Side-chain chemistry of a minibinder against a DUF523 domain-containing protein

A helical surface that mixes acidic, basic and hydrophobic side chains poses an awkward chemical problem, since a binder must cover the nonpolar groups without stranding the charges beside them. Here such a site, on a DUF523 domain-containing protein, is faced by a 63-residue helical minibinder. All structures and effects on binding come from a computational model, and none is measured.

The target sequence is: MGGKAVFVAHCILNQNSKALGFASRPGLVEWLIDFLKQGGCVVEQLPCPEMLYLGVNRWWHTRDQYDTPGFRRHCRRLAKMVADLMEYYRRRGLAVVLIGIDGSPSCGVNLTGRNPYWGGEPRASAEQYQVVEGMGVWMEELLKEVERRGIKRFKVIGLAMDLPGFDLKRSLKMLESELEG

The starting binder is: MRELKLFLRAAIYENDKEDFKHYMKKFRKESGMSQEEAIEDLADSFGSRKKAIKKKIEKELLQ

Structure prediction before any mutation:
Amino acid sequence: MGGKAVFVAHCILNQNSKALGFASRPGLVEWLIDFLKQGGCVVEQLPCPEMLYLGVNRWWHTRDQYDTPGFRRHCRRLAKMVADLMEYYRRRGLAVVLIGIDGSPSCGVNLTGRNPYWGGEPRASAEQYQVVEGMGVWMEELLKEVERRGIKRFKVIGLAMDLPGFDLKRSLKMLESELEG
Amino acid sequence: MRELKLFLRAAIYENDKEDFKHYMKKFRKESGMSQEEAIEDLADSFGSRKKAIKKKIEKELLQ
């Protein structure tokens, strides 16, 4: 697993950056950070576009509410900064790995959250949050920048750690397999 | 053997006594280690968190 720079979604290192009331764990996701460090990976924290744009006291949004020109422009600025650091590690010979959070409207890789009718009063419930196939807005803009720069030896991984059916044993096996390459 | 250690890591983080005991028995059988040796070897893999992990195993997972 050594020789990799692993960029993790912001909330993996700071659960308090999640929208108010949605942190599932205090602080950081220890099982993941421990695994990456013991594997000899360099661990980098991504910025949280949601927190930087709306603050920590923001209402719960879906991908539909984040899919705006303003938020995407904000993500593109952050993506350029992140990609600069990715290229720094690439020049040092490290492969680059990106870890997102499946189900997230901004950080989802394979799964994101949708509701096109989400609006008006801030009383949305979890039952109205639809997890669907697709990528979060932040991940879309970040991956566009990676592709635009032609960054080689790059992988993206989505972890469904906040979704029903999450299996830690299966996730550790998958991560070991993906990071051994 | 590596898979067993991954499953033991998962059991520690999930505080799953049943899985921990199950995989610890298998790990000890395959490695030939005593329980104390196996705990030491497993905890070493957590680096600076070794003391905390040993304490958690002893207080919460082997009871």
């Amino acid at each position: 697993m050594g020789g990799k720079a692993v960029f993790v979604a912001h909330c993996i290192l700071n659960q308090n950056s999640k929208a108010l009331g949605f942190a599932s764990r205090p602080g950081l996701v220890e099982w993941l950070i421990d695994f990456l460090k013991q594997g000899g990976c360099v661990v980098e924290q991504l910025p949280c576009p949601e927190m930087l744009y709306l603050g920590v006291n923001r209402w719960w949004h879906t991908r539909d509410q984040y899919d705006t020109p303003g938020f995407r422009r904000h993500c593109r600025r952050l993506a350029k900064m992140v990609a600069d650091l990715m290229e720094y590690y690439r020049r040092r010979g490290l492969a680059v790995v990106l870890i997102g959070i499946d189900g997230s409207p901004s950080c989802g890789v394979n799964l994101t959250g949708r509701n096109p009718y989400w609006g008006g009063e801030p009383r949305a419930s979890a039952e109205q949050y639809q997890v669907v196939e697709g990528m979060g807005v932040w991940m879309e803009e970040l991956l566009k920048e990676v592709e635009r720069r032609g960054i080689k030896r790059f992988k993206v991984i989505g972890l469904a750690m906040d979704l029903p059916g999450f299996d830690l044993k299966r996730s550790l096996k998958m991560l070991e397999s993906e990071l051994e390459g | 053997m590596r898979e067993l250690k991954l499953f033991l890591r998962a059991a520690i983080y999930e505080n799953d006594k049943e899985d921990f005991k199950h995989y610890m028995k298998k790990f000890r059988k395959e490695s030939g280690m005593s329980q104390e040796e196996a705990i030491e070897d497993l905890a070493d893999s957590f680096g600076s968190r070794k003391k905390a992990i040993k304490k958690k195993i002893e207080k919460e997972l082997l009871q």

Each step makes one mutation in the incumbent, the best design so far, and is judged against it. Helix 1 of the binder initially supplies most of the interface, facing target residues from Glu30 to Asp34, along with Phe35 and the stretch from Leu168 to Glu176.

The first step changes tyrosine 13 to leucine, and predicted affinity falls sharply. From helix 1, the tyrosine lies against the target's Glu30, Trp31 and Asp34 and hydrogen-bonds to Asp34. Leucine offers neither an aromatic ring nor a hydroxyl, and the model cannot place the variant reliably.

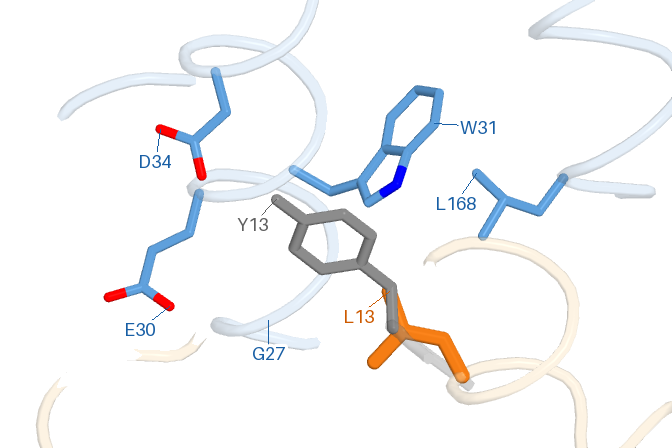
Tyrosine 13 to leucine near Glu30, Trp31 and Asp34, with the old side chain gray, the new one orange and target residues blue. Dashes in these pictures mark polar contacts in a single prediction; the text counts only contacts that most of the models share.

Mutating arginine 49 to histidine is strongly disfavored by the calculation. This loop arginine forms salt bridges with the target's Glu30 and Asp34. Histidine, shorter and mostly neutral, probably cannot serve these acids, and no dependable binding mode emerges.

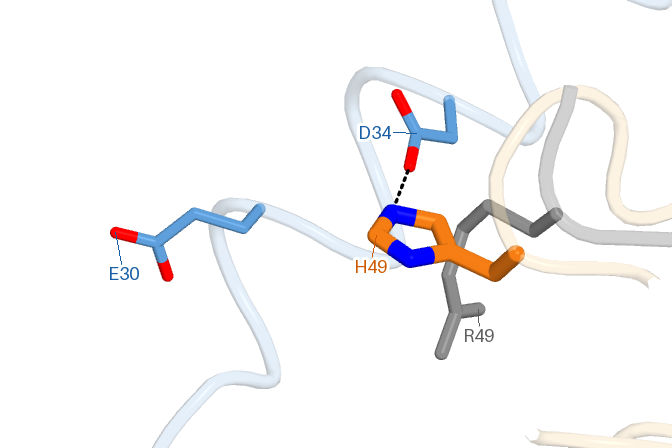
Arginine 49 to histidine beside the target's Glu30 and Asp34.

Changing glutamate 3 to serine, in helix 1, has a large negative predicted effect. The glutamate rests against the target's Lys173 and pairs with its charge. Serine gives up both reach and charge, though the variant's uncertain placement leaves the cause open.

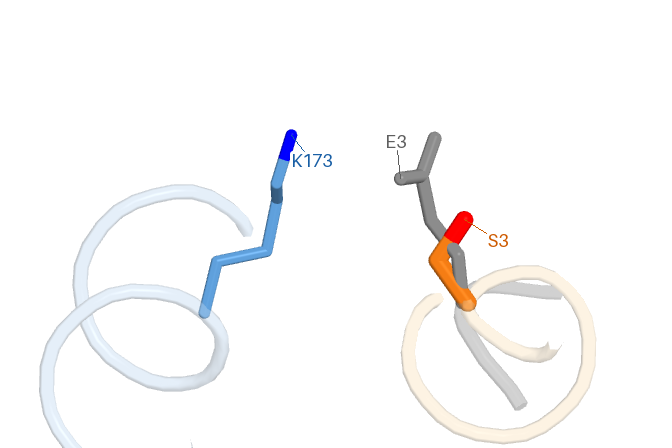
Glutamate 3 to serine, laid onto the earlier pose, near the target's Lys173.

Leucine 6 to lysine is predicted to destabilize the complex severely. The leucine, in helix 1, nestles against the target's Phe35, Leu172 and Glu176. Putting a charge into this largely hydrophobic spot is presumably costly despite the nearby acid, and the model finds no convincing arrangement.

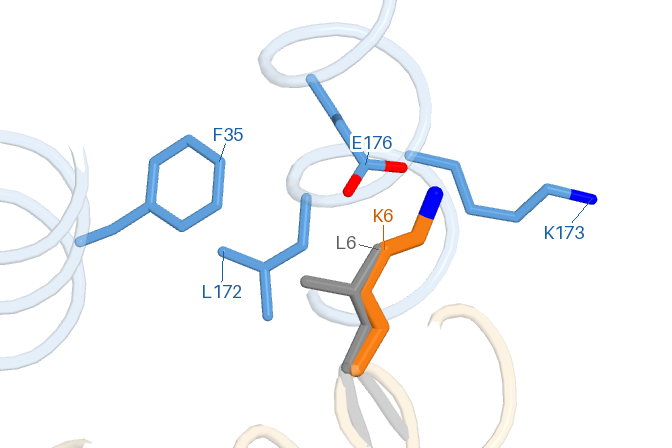
Leucine 6 to lysine, laid onto the earlier pose, among the target's Phe35, Leu172, Lys173 and Glu176.

With phenylalanine 7 to aspartate, predicted affinity rises. The ring lay along the target's Lys169 and Lys173, whereas the aspartate keeps contact with Lys169 and forms a salt bridge with Lys173, suggesting that these lysines prefer a countercharge. Elsewhere in the binder, Glu3 gives up its own bridge to that lysine, and Arg9 settles against the target's Leu172. This variant becomes the incumbent.

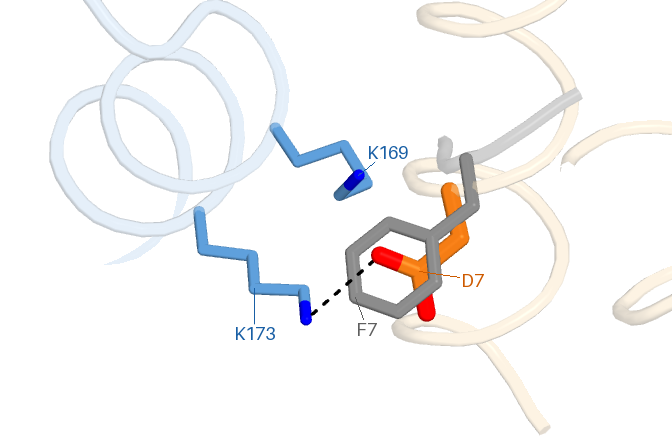
Phenylalanine 7 to aspartate beside the target's Lys169 and Lys173.

The mutation of tyrosine 13 to phenylalanine is predicted to be highly damaging. Only the hydroxyl is removed, yet the model no longer docks the binder with confidence. The ring alone evidently does not suffice, which points to the hydrogen bond with the target's Asp34.

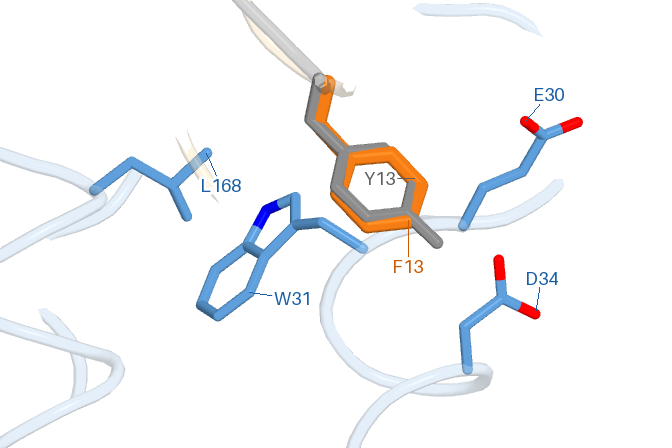
Tyrosine 13 to phenylalanine near the target's Glu30, Trp31, Asp34 and Leu168.

The calculation disfavors aspartate 7 to alanine. Alanine still touches the target's Lys169 but loses the salt bridge to Lys173, and a new hydrogen bond from the binder's Tyr23 to Lys169 does not compensate. Aspartate's advantage therefore seems to come from its charge rather than simply its smaller size.

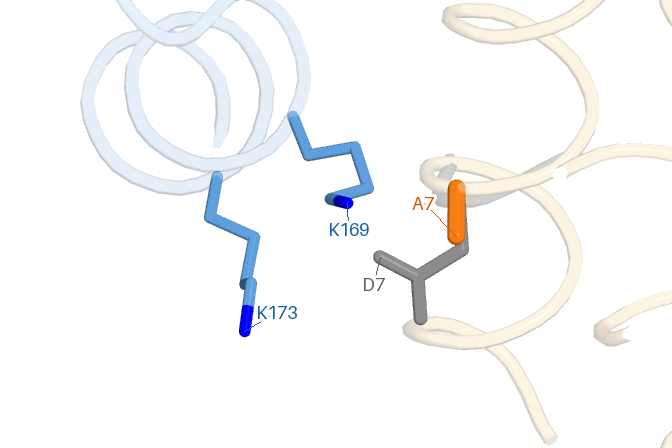
Aspartate 7 to alanine beside the target's Lys169 and Lys173.

Replacing phenylalanine 46 with glutamine, in helix 3, lowers predicted affinity steeply and leaves the pose unresolved. In the incumbent this residue hydrogen-bonds to the target's Gln38 through its backbone, which glutamine could also do. The contacts thus do not explain the loss, although the ring may help hold the binder's fold.

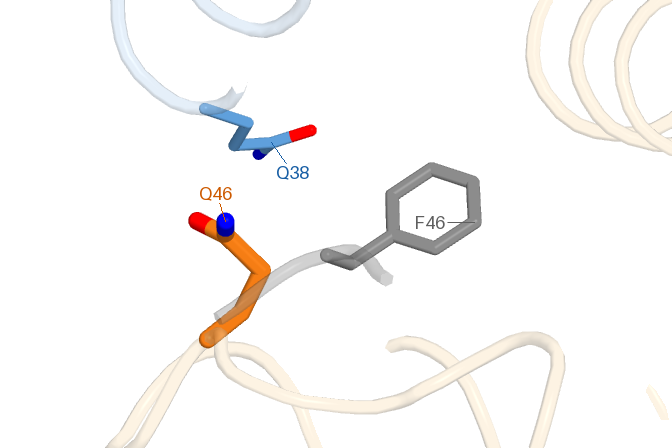
Phenylalanine 46 to glutamine, laid onto the earlier pose, near the target's Gln38.

Alanine 52 to glutamate is predicted to be advantageous. Neither side chain, at this position in helix 4, makes lasting contact with the target. The binder's Glu3 regains contact with the target's Lys173, but nothing clearly links this to the mutation, so the gain is unexplained. Glu52 joins Asp7 in the incumbent.

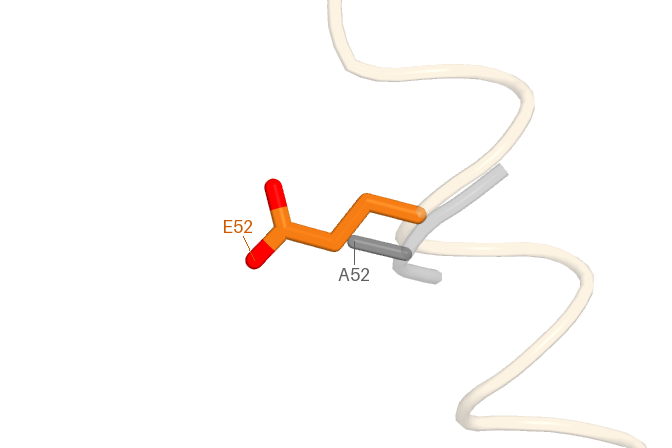
Alanine 52 to glutamate, with no target residue close enough to be drawn.

For tyrosine 13 to asparagine, the predicted effect is strongly negative, and no reliable complex is obtained. Asparagine can donate a hydrogen bond, but is probably too short to reach the target's Asp34 while covering Trp31. With leucine and phenylalanine, it suggests that ring and hydroxyl are needed together.

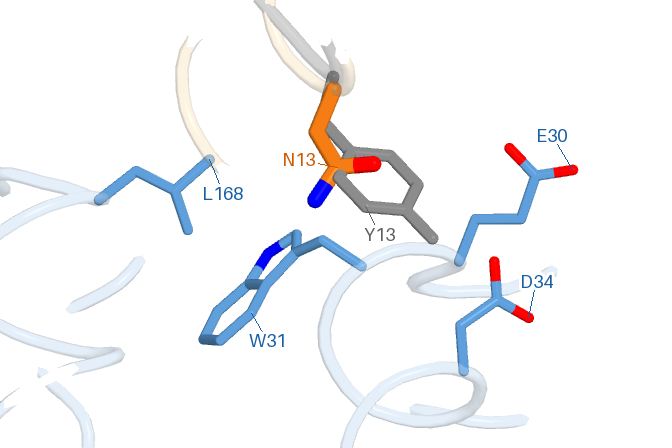
Tyrosine 13 to asparagine, laid onto the earlier pose, near the target's Glu30, Trp31, Asp34 and Leu168.

When arginine 9 is changed to leucine, predicted affinity drops markedly. From helix 1 the arginine lies against the target's Phe35 and Leu172 and hydrogen-bonds to Gln38; leucine retains only the Leu172 contact. Other contacts shift too, with the binder's Phe46 losing its backbone bond to Gln38 and Arg2 its salt bridge to the target's Glu180. The position appears to need a long chain with a polar tip.

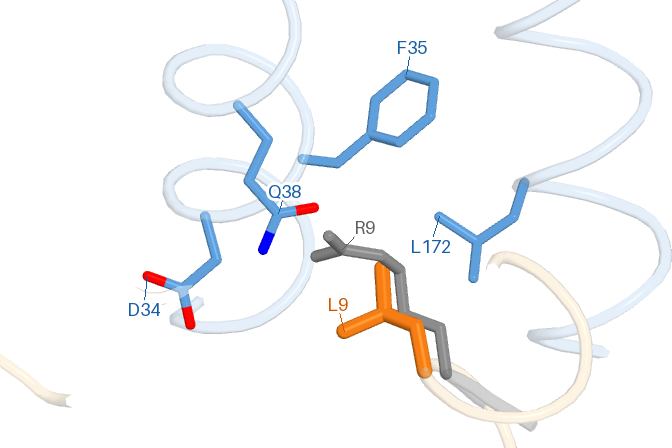
Arginine 9 to leucine among the target's Asp34, Phe35, Gln38 and Leu172.

Tyrosine 23 to lysine, in helix 2, is predicted to destabilize the complex. The tyrosine leans on the target's Lys169, whereas its replacement brings a positive charge close to that lysine. Repulsion is the likely cause.

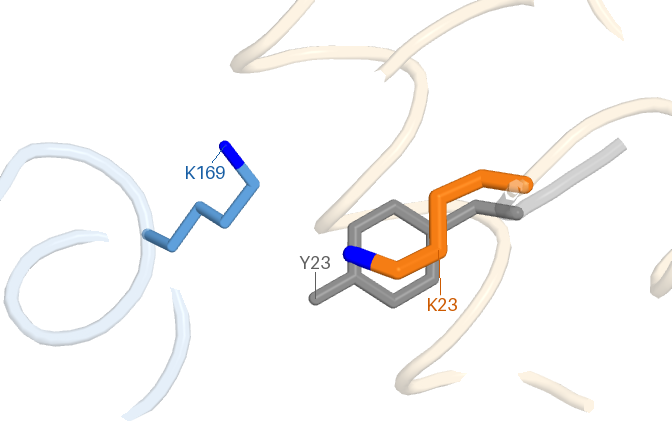
Tyrosine 23 to lysine beside the target's Lys169.

The step from arginine 49 to aspartate is heavily disfavored by the calculation. It exchanges the cation that bridges the target's Glu30 and Asp34 for another acid, and the binder no longer takes up a trustworthy position. As with histidine, the inference is that these carboxylates call for a long, positively charged partner.

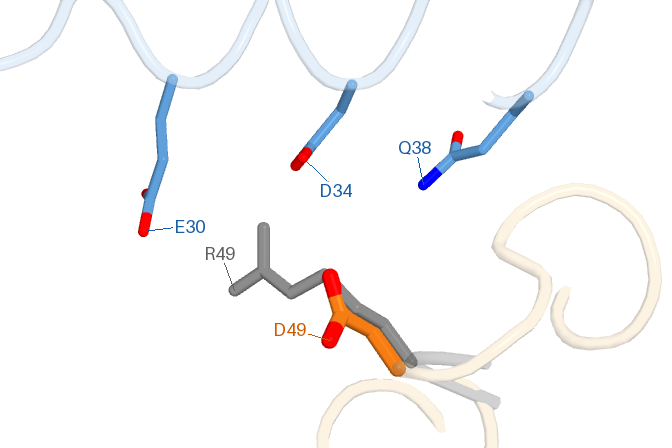
Arginine 49 to aspartate, laid onto the earlier pose, near the target's Glu30, Asp34 and Gln38.

Shortening glutamate 3 to aspartate is predicted to be very damaging. Contact with the target's Lys173 survives, but the carboxylate now sits near the target's Glu176, a like charge, while the binder's Arg2 comes to rest against that acid. Since serine is also disfavored, glutamate's length may matter, and charge alone is not enough.

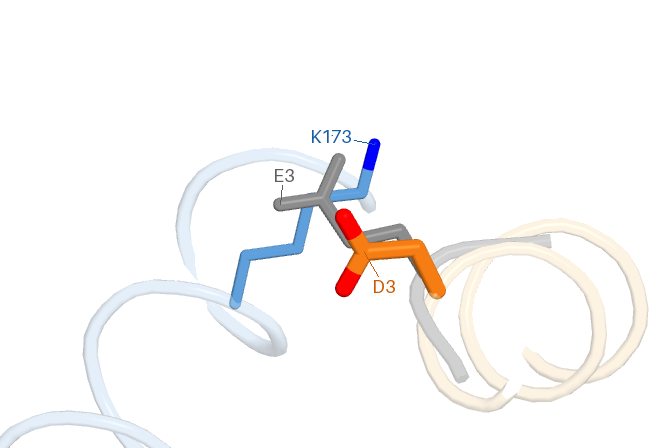
Glutamate 3 to aspartate beside the target's Lys173.

Lysine 5 to glutamate has a positive predicted effect. The lysine, in helix 1, has no persistent partner, whereas the glutamate hydrogen-bonds to the target's Gln38. The binder's Arg2 also bonds to Gln38 and lies against the target's Glu176, giving up Glu180, and the binder's Leu6 gains contact with the target's Phe35. The binder's Glu3 and Arg9 lose their packing against Lys173 and Leu172, respectively. The benefit may reflect this whole rearrangement, and Glu5 is carried forward.

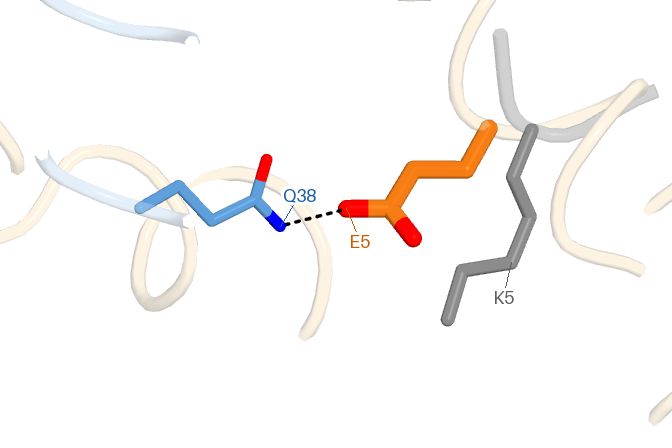
Lysine 5 to glutamate beside the target's Gln38.

Predicted affinity falls a long way with arginine 2 to methionine. Near the start of helix 1, the arginine now hydrogen-bonds to the target's Gln38 and forms a salt bridge with Glu176. Methionine is long but lacks the charged, hydrogen-donating tip, and the model cannot settle on a pose.

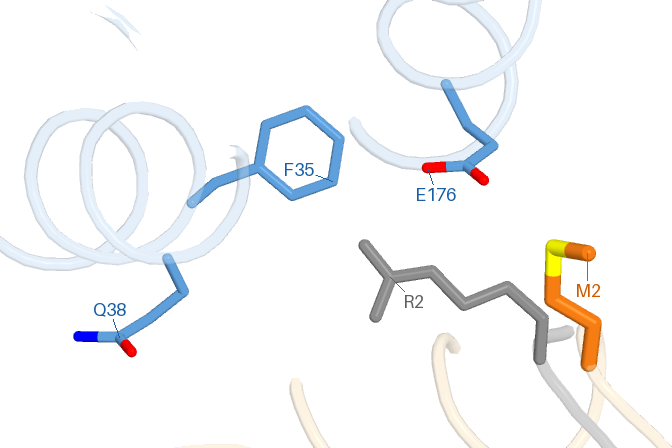
Arginine 2 to methionine near the target's Phe35, Gln38 and Glu176.

Arginine 2 to histidine is predicted to destabilize the complex greatly. Histidine holds no steady contact with the target. The binder's Met1 gains a backbone bond to the target's Glu176, but Glu5, Leu6 and Tyr13 lose their respective contacts with the target's Gln38, Phe35 and Leu168. Arginine's reach and charge together appear to anchor this end of the helix.

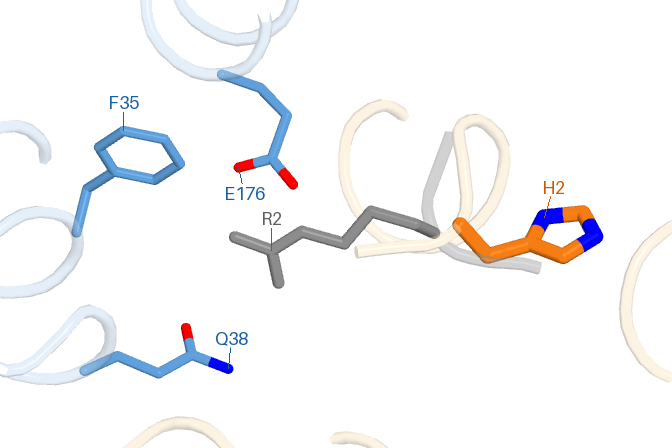
Arginine 2 to histidine near the target's Phe35, Gln38 and Glu176.

The calculation strongly disfavors phenylalanine 46 to leucine. Both side chains touch the target's Asp34, while the binder's Ser45 gains contact with the target's Gln38 and Tyr13 loses contact with the target's Leu168. These modest shifts hardly account for the loss. Together with glutamine, the result suggests a structural role for the aromatic ring.

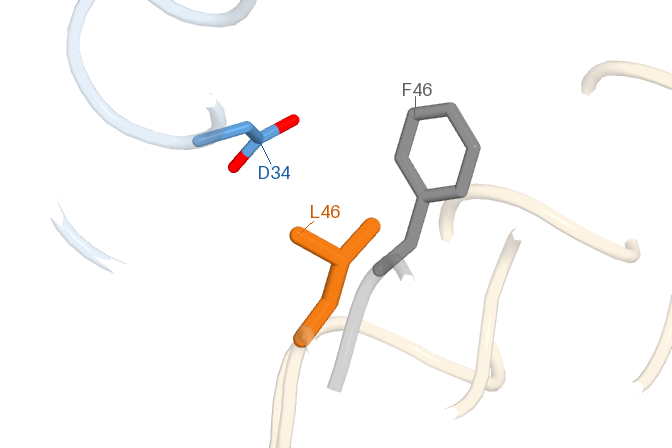
Phenylalanine 46 to leucine beside the target's Asp34.

The best design overall carries phenylalanine 7 to aspartate, alanine 52 to glutamate and lysine 5 to glutamate. Its predicted affinity is far above that of the starting binder, and its interface is modelled with confidence.

Its sequence is: MRELELDLRAAIYENDKEDFKHYMKKFRKESGMSQEEAIEDLADSFGSRKKEIKKKIEKELLQ

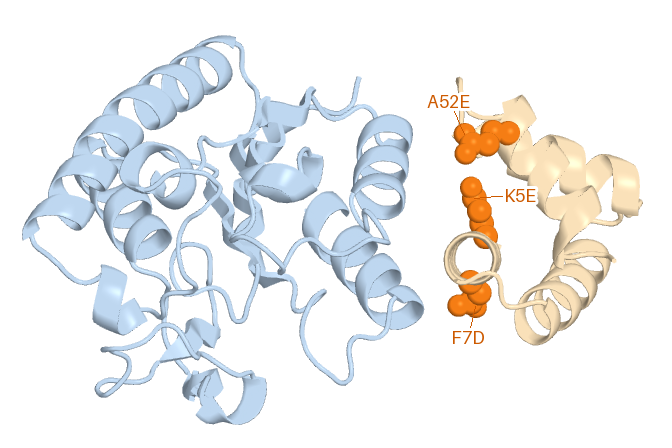
The final complex, with the target pale blue, the binder pale orange and side chains that differ from the start as orange spheres.

The predictions favor a binder that matches each part of this site locally. The target's Glu30, Trp31 and Asp34 are best met by a tyrosine at binder position 13, with both ring and hydroxyl, and an arginine at 49. The hydrophobic patch at the target's Phe35 and Leu172 suits leucine at 6. The target's Gln38 takes hydrogen bonds from glutamate at 5 and arginines at 2 and 9, with Arg2 also pairing with the target's Glu176. The target's Lys169 and Lys173 favor aspartate at 7 and tyrosine at 23, supported by the binder's Asp19, which was never varied. Glutamate at 3 and 52 and phenylalanine at 46 are also preferred, for reasons the contacts leave unclear.

The calculations argue against putting a charge into the hydrophobic patch, setting like charges beside the target's lysines or acids, and trading the interface arginines for shorter or uncharged residues. Even conservative mutations, such as removing the hydroxyl at 13 or shortening the acid at 3, are predicted to be costly.